The starting design is a 68-residue minibinder that lays its first strand alongside a strand of its target, a Tir chaperone (CesT) family protein from Aureimonas. All structures and binding effects described here are inferred by computation, not observed.

Target sequence: MRDVYHALERLRDMSGLSKLEFSRNGHVELVFDRSISVYVVKIDETVLEFVSYLDLASFDAGDTSLKALLRANHFGDGTGPARLALDPADDQPLLCLRVDVQLYDDKAFEAMLLDFIKHVSFWKSEEADALLGSSVSDAEGADPSAFPYLLRV

Starting design: RRRKFSDGFLVAFIDRANGSAAALVQIDDDDVDVEVETDEDVEVEADDDGDTLTFTFNGTTYVYVRDR

A model of the two together, with the target as the first chain:
């Protein structure tokens, strides 16, 4: 794709919202299916970032929750090319993906957004909340099949 | 996490289920502009101080707090 404005045109076509625009602050919020917020952030003329807050009720940014968050990033098994992170302002957990739009055609960009939404849906689920929450331990009945198994090397 | 808004705020509500419904809301100072793709509408309510905006779209309510 040429640049971030080409990517914006794809978002207009996918949504049917012809006036969709980056705000004066260089971003727009997309709220999918009543609950999944994706911030589309213009980093520069060719780079976007997708950002979504996970709103995990049990997450408290304590030692157990932070360790679980870091482990969930291992080899990208649960995130694809995205990463789990904390907002430095309030330690809220989020999923983010940096997109260099010039590496992808229109269909690949659309698939990346849909795949990102799919991963956000998982990480906002009750199962993810249990896995990342402060009350989670290896002895809790957390279902390992909700997370991809770690790759052994 | 509280949803936040500021001057120049721009949000799109996109419901992909059952025939796709979409709305775009833009806030610029006191003006609220809305574009809708369906016969659904966006209801907008502000509190007395204008620090909280509530949007209702397709049966769901979204609460935004002004970022200071």
């Amino acid at each position: 794709m040429r640049d971030v404005y080409h990517a914006l045109e794809r978002l207009r076509d996918m949504s049917g919202l012809s006036k969709l625009e980056f705000s004066r602050n260089g971003h727009v919020e997309l709220v999918f299916d009543r609950s999944i917020s994706v911030y589309v952030v213009k980093i520069d003329e060719t780079v976007l970032e997708f950002v979504s807050y996970l709103d995990l009720a049990s997450f408290d940014a304590g030692d157990t929750s932070l360790k679980a968050l870091l482990r969930a990033n291992h080899f990208g098994d649960g995130t694809g090319p995205a990463r789990l992170a904390l907002d430095p302002a309030d330690d809220q957990p989020l999923l983010c993906l940096r997109v260099d739009v010039q590496l992808y055609d229109d269909k690949a960009f659309e698939a990346m957004l849909l795949d990102f939404i799919k991963h956000v849906s998982f990480w906002k689920s009750e199962e993810a909340d249990a896995l990342l929450g402060s009350s989670v331990s290896d002895a809790e009945g957390a279902d390992p099949s909700a997370f991809p198994y770690l790759l052994r090397v | 996490r509280r949803r936040k808004f500021s001057d120049g705020f721009l949000v799109a509500f996109i419901d992909r289920a059952n025939g796709s419904a979409a709305a775009l809301v833009q806030i610029d100072d006191d003006d609220v502009d809305v574009e809708v793709e369906t016969d659904e509408d966006v209801e907008v309510e502000a509190d007395d101080d204008g620090d909280t905006l509530t949007f209702t779209f397709n049966g769901t309510t979204y609460v935004y707090v002004r970022d200071r």

Binder Leu10, Ala12 and Ile14 form backbone hydrogen bonds with target Glu29, Val31 and Asp33. On one side, binder Ala22, Leu24 and Glu35 meet the target loop from Leu17 to Leu20. On the other, binder Thr60, Tyr62 and Tyr64 cover target Glu29, Val31 and Arg34. Each candidate edits the binder and is compared with the template, the best design so far.

The first candidate changes Arg1 to Leu, Arg3 to Tyr and Glu35 to Gln. Predicted binding is greatly reduced. Tyr3 lacks the arginine's salt bridge to target Glu29, Leu1 leaves target Tyr53, and Gln35 drops the hydrogen bonds to target Ser18 and Lys19.

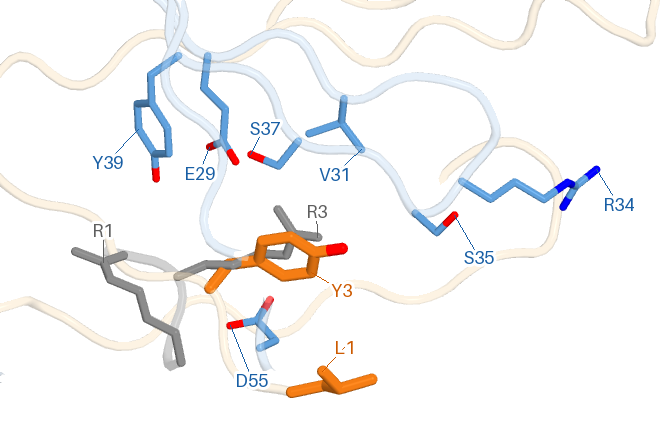
Arg3 to Tyr and Arg1 to Leu near target Glu29 and Asp55, with old side chains gray, new ones orange and target residues blue. Here and below, any dashes link polar atoms that lie close in one sampled model; the discussion ignores those that don't recur across predictions.

Val11 to Ile with Asn58 to Leu increases predicted affinity, and this becomes the template. Ile11 still rests on target Glu29, and Leu58 keeps the backbone hydrogen bond to target Arg34. Binder Phe9 now meets target His27, but such similar contacts explain little.

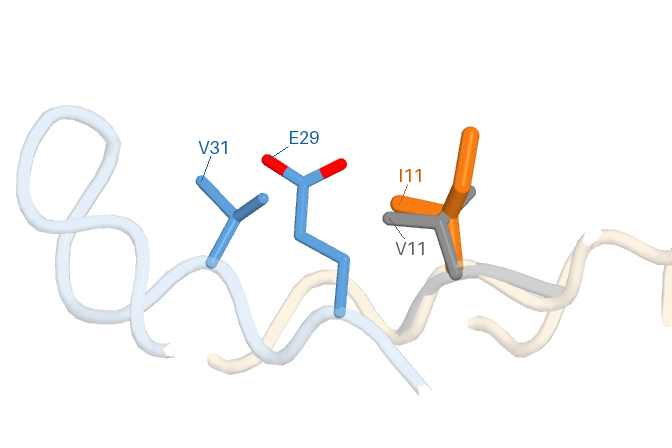
Val11 to Ile beside target Glu29 and Val31.

Next come Arg16 to Phe and Glu37 to Ser, for a predicted loss. Phe16 reaches target Phe32 and Leu114 but gives up a salt bridge to target Asp33, which may be worth more. Ser37 settles against target Gly16.

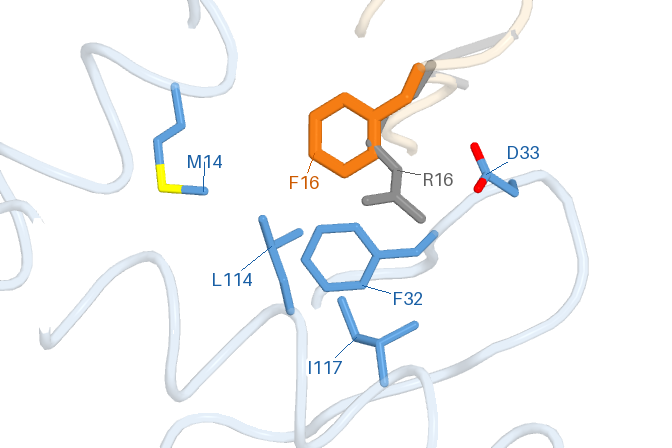
Arg16 to Phe among target Phe32, Asp33 and Leu114.

With Ser6 to Pro, Gly8 to Pro and Ala17 to Thr, predicted affinity decreases sharply. The new residues touch target His27, Arg24 and Asp33, respectively, yet binder Arg1, Arg3 and Phe9 lose contacts. Two nearby prolines may constrain the loop too much.

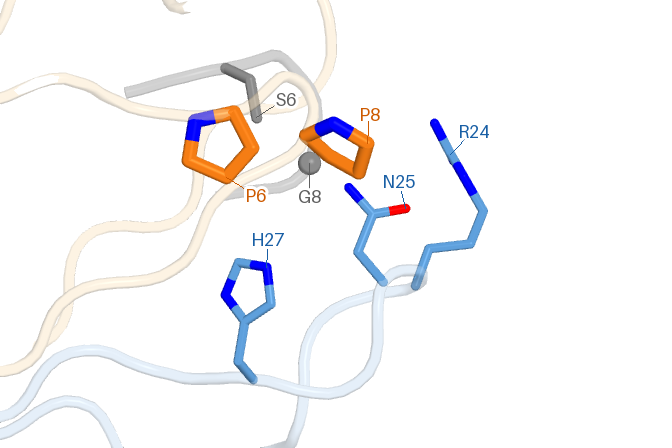
Gly8 to Pro and Ser6 to Pro near target Arg24, Asn25 and His27.

Phe9 to Ile, Ala22 to Glu and Tyr64 to Gln bring a large predicted loss, with no reliable placement of the binder. Possible causes include putting a charge beside target Leu17 and removing the tyrosine that hydrogen-bonds to target Glu29.

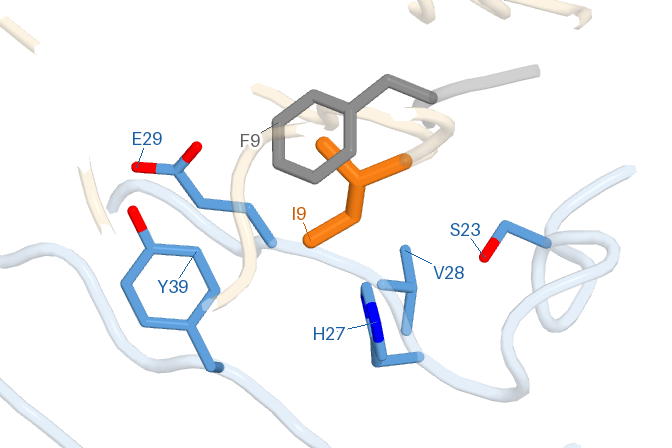
Phe9 to Ile with target His27 and Glu29.

Changing Arg1 to Lys, Leu10 to Tyr and Leu24 to Arg reduces predicted binding. Tyr10 adds a hydrogen bond to the backbone of target Leu20, but Arg24 abandons the leucine's packing on target Leu17, Lys19 and Leu20. Lys1 only grazes target Tyr53, and binder Arg3 trades target Glu29 for Asp55.

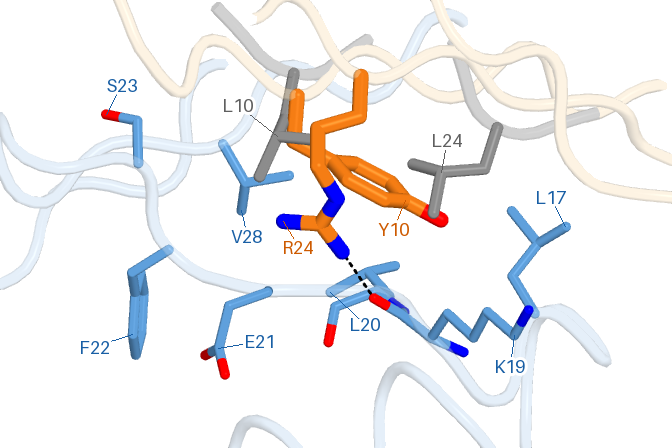
Leu10 to Tyr and Leu24 to Arg beside target Lys19, Leu20 and Val28.

Phe9 to Arg and Glu37 to Pro leave predicted binding essentially unchanged. Arg9 stays on target His27 and adds a salt bridge to target Glu29, while Pro37 meets target Leu17. Extra contacts need not pay off, so the template stays.

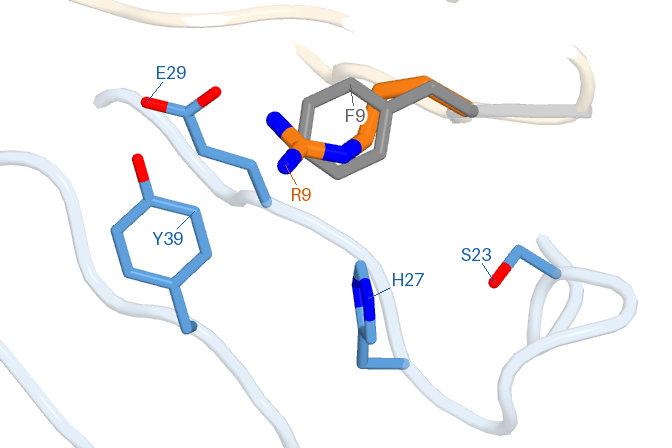
Phe9 to Arg near target His27 and Glu29.

The next candidate combines Gly8 to Pro, Leu10 to Val and Glu37 to Asn. Predicted binding is improved, and all three carry forward. Pro8 nestles against target Ser23, Arg24 and Asn25, where glycine made little contact. Val10, whose branched shape suits a strand, stays on target Val28, and Asn37 hydrogen-bonds to the backbone of target Ser15. Pro8 also appeared in an earlier loss, so accompanying edits evidently matter.

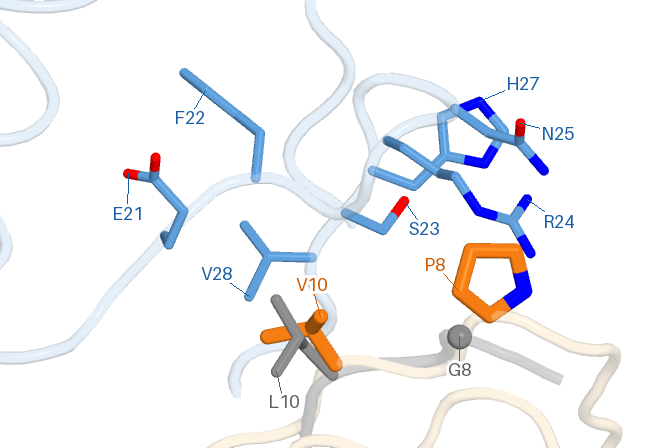
Leu10 to Val and Gly8 to Pro beside target Ser23, Arg24 and Val28.

Pro8 to Phe, Ala12 to Ser and Glu35 to Arg greatly reduce predicted binding, leaving no dependable model of the complex. Losing the proline's fit could contribute, as could reversing the charge beside target Lys19.

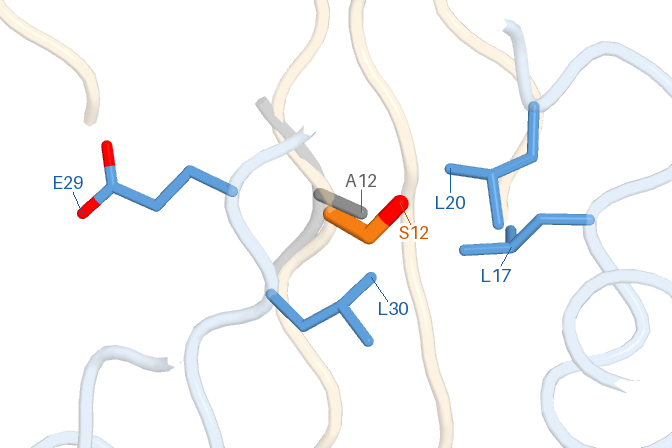
Ala12 to Ser with target Leu17, Leu20 and Leu30.

Lys4 to Arg, Ala12 to Val and Phe13 to Tyr give a large predicted loss. Arg4 finds no stable partner, and Tyr13 remains on target Val31. Val12 reaches target Leu17, Leu20 and Leu30, but binder Ile14 loses target Ser15 and Leu30, suggesting crowding.

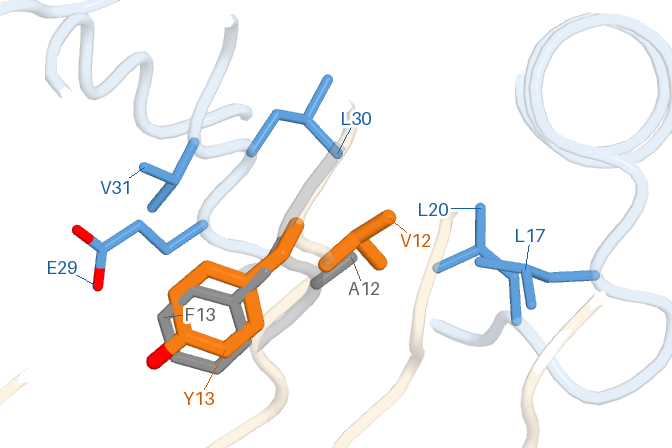
Ala12 to Val and Phe13 to Tyr near target Leu30 and Val31.

After Ile14 to Glu, Asp15 to Asn and Leu24 to Glu, predicted affinity falls steeply, and the binder's position is uncertain. Charges replace hydrophobic side chains that covered target Leu30, Phe32, Leu17 and Leu20, probably a costly exchange. Asn15 also lacks the charge that paired with target Arg34.

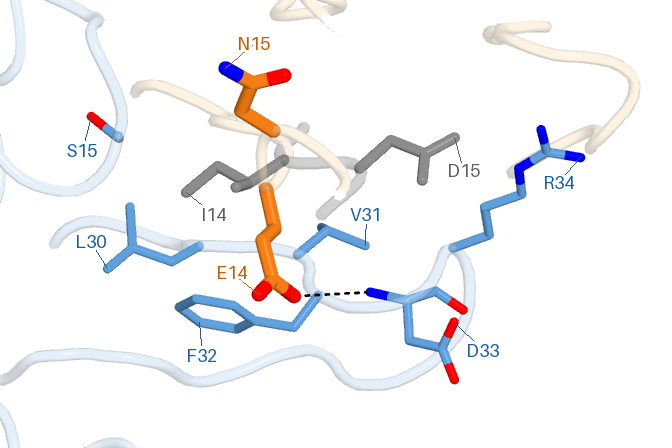
Ile14 to Glu and Asp15 to Asn with target Leu30, Phe32 and Arg34.

Asp15 to Met, Arg16 to Ile and Ala23 to Glu greatly decrease predicted affinity. No trustworthy pose emerges, perhaps because neither Met15 nor Ile16 can supply the template's salt bridges to target Arg34 and Asp33.

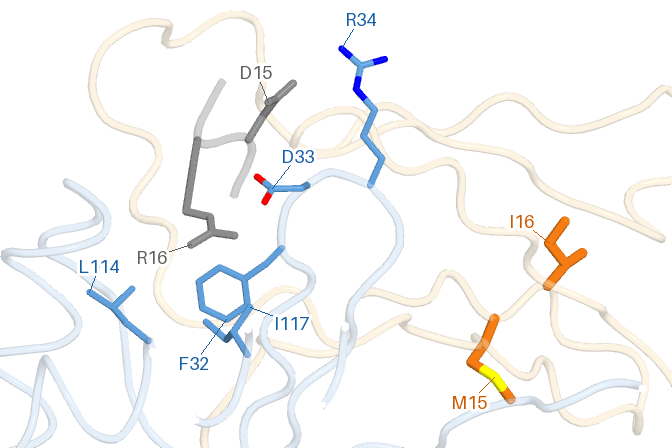
Arg16 to Ile and Asp15 to Met, overlaid on the template's pose near target Asp33 and Arg34.

Arg2 to Trp, Phe9 to Arg and Leu58 to Glu produce a heavy predicted loss. Arg9 and Glu58 form salt bridges with target Glu29 and Arg34, but Trp2 leaves target Tyr53, where the arginine packed. Arg9 was tolerated earlier, making the other edits likelier causes.

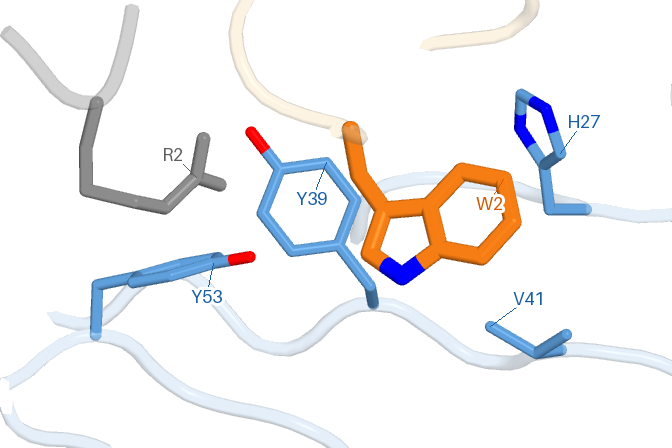
Arg2 to Trp near target Tyr39 and Tyr53, with the old binder overlaid on the new pose.

With Arg16 to Lys, Ser20 to Leu and Leu24 to Ile, predicted binding is strongly reduced. Lys16 keeps the charge but not the salt bridge to target Asp33. Ile24 loses target Lys19, and Leu20 only brushes the target. Similar side chains may still differ too much in reach and shape.

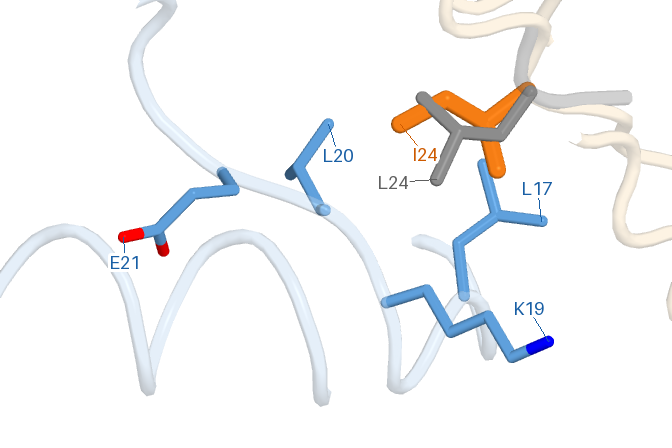
Leu24 to Ile beside target Leu17, Lys19 and Leu20.

Arg2 to Leu, Val10 to Thr and Ala23 to Leu lower predicted affinity substantially. Leu2 loses target Tyr53, and the more polar Thr10 keeps target Val28 but loses Ser23. Leu23, like the alanine, hardly reaches target Leu17.

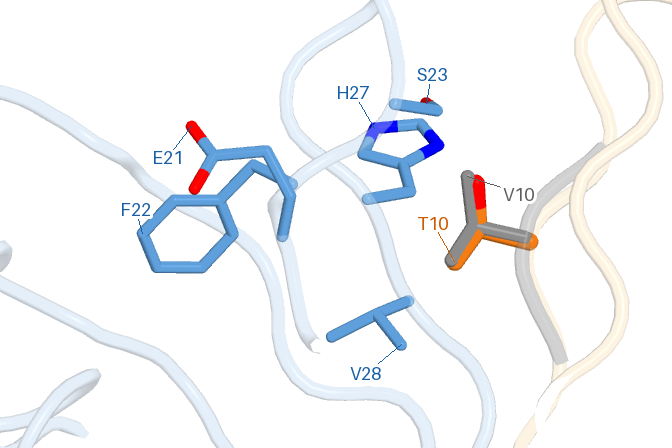
Val10 to Thr near target Ser23 and Val28.

For Arg2 to Tyr, Pro8 to His and Ala12 to Phe, predicted affinity decreases. Tyr2 makes no lasting contact, and His8 retains only target Arg24. Phe12 reaches into the target's leucine cluster, but, as with valine, binder Ile14 loses target Ser15 and Leu30.

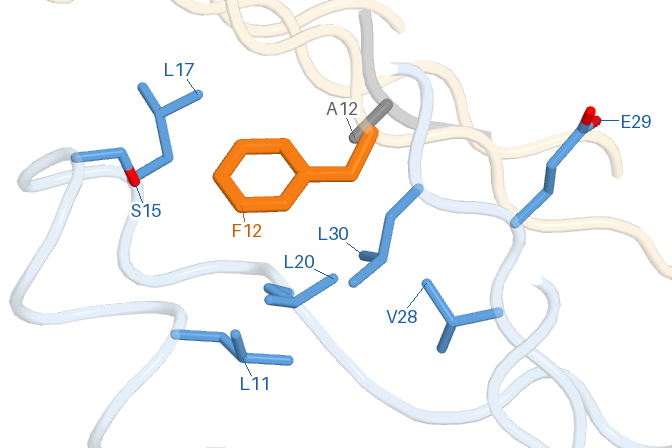
Ala12 to Phe among target Leu11, Leu17, Leu20 and Leu30.

Leu24 to Thr with Asn37 to His causes a large predicted loss. The binder shifts, and its Pro8 leaves the target loop. Thr24 seems too short and polar to hold target Leu17 and Leu20, while His37 loses the hydrogen bond to target Ser15.

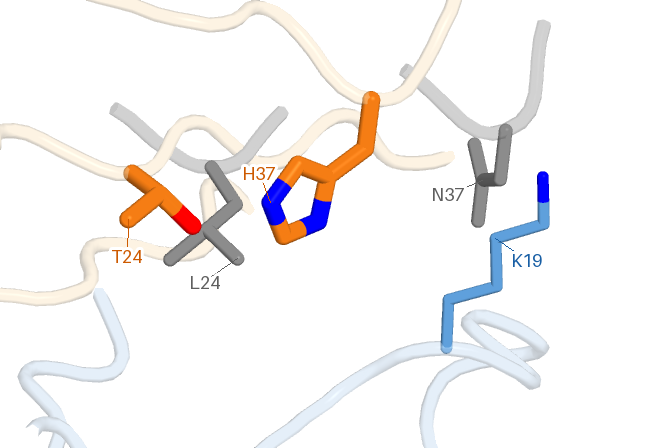
Leu24 to Thr and Asn37 to His near target Lys19, with the old binder overlaid on the new pose.

Ile11 to Arg, Ala22 to Trp and Glu35 to Gln sharply reduce predicted binding. Arg11 pairs with target Glu29 but leaves Val31, and bulky Trp22 finds no partner beyond target Leu17. Gln35 again lacks the hydrogen bonds to target Ser18 and Lys19, suggesting that this loop prefers a carboxylate.

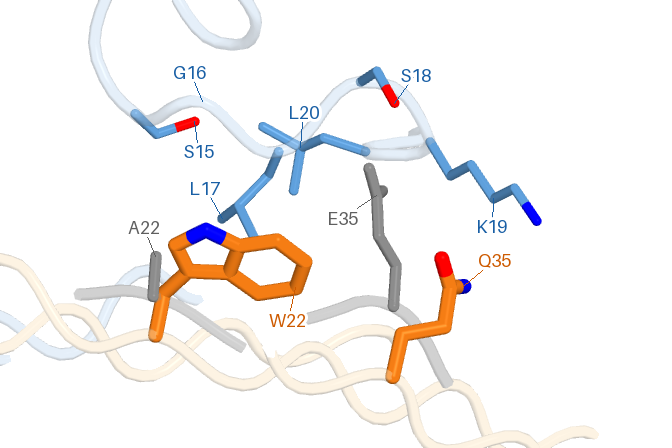
Glu35 to Gln and Ala22 to Trp beside target Leu17, Ser18 and Lys19.

Ser20 to Gly, Asp33 to Glu and Val65 to Glu yield a predicted gain and are kept. Gly20 only skims target Ser15, and neither glutamate holds a target contact. Binder Arg16 now packs on target Phe32, but the contacts do not readily explain the gain.

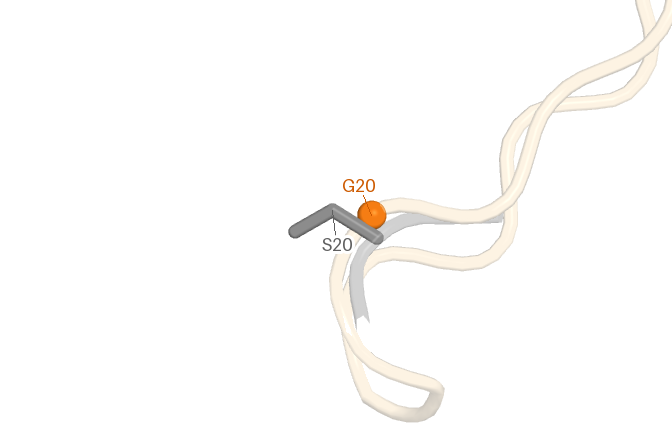
Ser20 to Gly, with no target residue close enough to draw.

This candidate is the best overall, with a confidently modelled interface and much better predicted binding than the start. It carries Pro8, Val10, Ile11, Gly20, Glu33, Asn37, Leu58 and Glu65.

Final design: RRRKFSDPFVIAFIDRANGGAAALVQIDDDDVEVEVNTDEDVEVEADDDGDTLTFTFLGTTYVYERDR

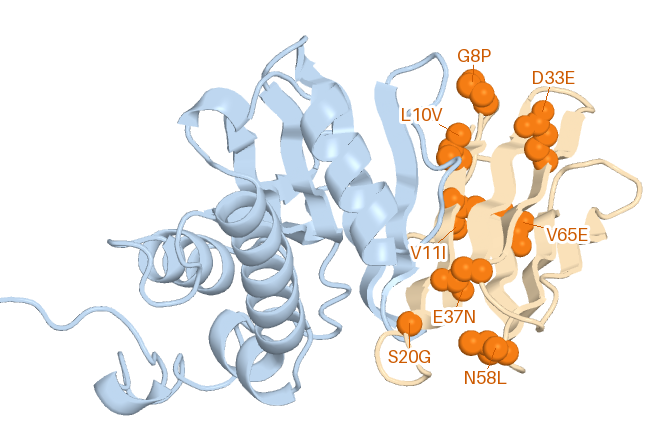
The final complex, with the target pale blue, the binder pale orange and side chains changed from the start as orange spheres.

Because edits came in groups, single-position preferences remain inferences. The predictions favor a binder strand paired with target Glu29 to Asp33, carrying compact hydrophobic Val10 and Ile11, small Ala12, and Ile14 against target Leu30 and Phe32. They also favor binder Pro8 against target Ser23 to Asn25, and binder Leu24 on target Leu17 and Leu20.

Around that core, the favored polar pairs are binder Glu35 with target Ser18 and Lys19, binder Asp15 with target Arg34, binder Arg16 with target Asp33, and binder Tyr64 with target Glu29. Binder Arg2 rests on target Tyr53 and pairs with target Asp87, while binder position 37 seems more tolerant.

The predictions argue against enlarging binder positions 12 and 22, putting polar or charged groups at 14 and 24, and replacing Arg2, Arg16 or Glu35. New salt bridges or extra packing generally fail to compensate when those established contacts are lost.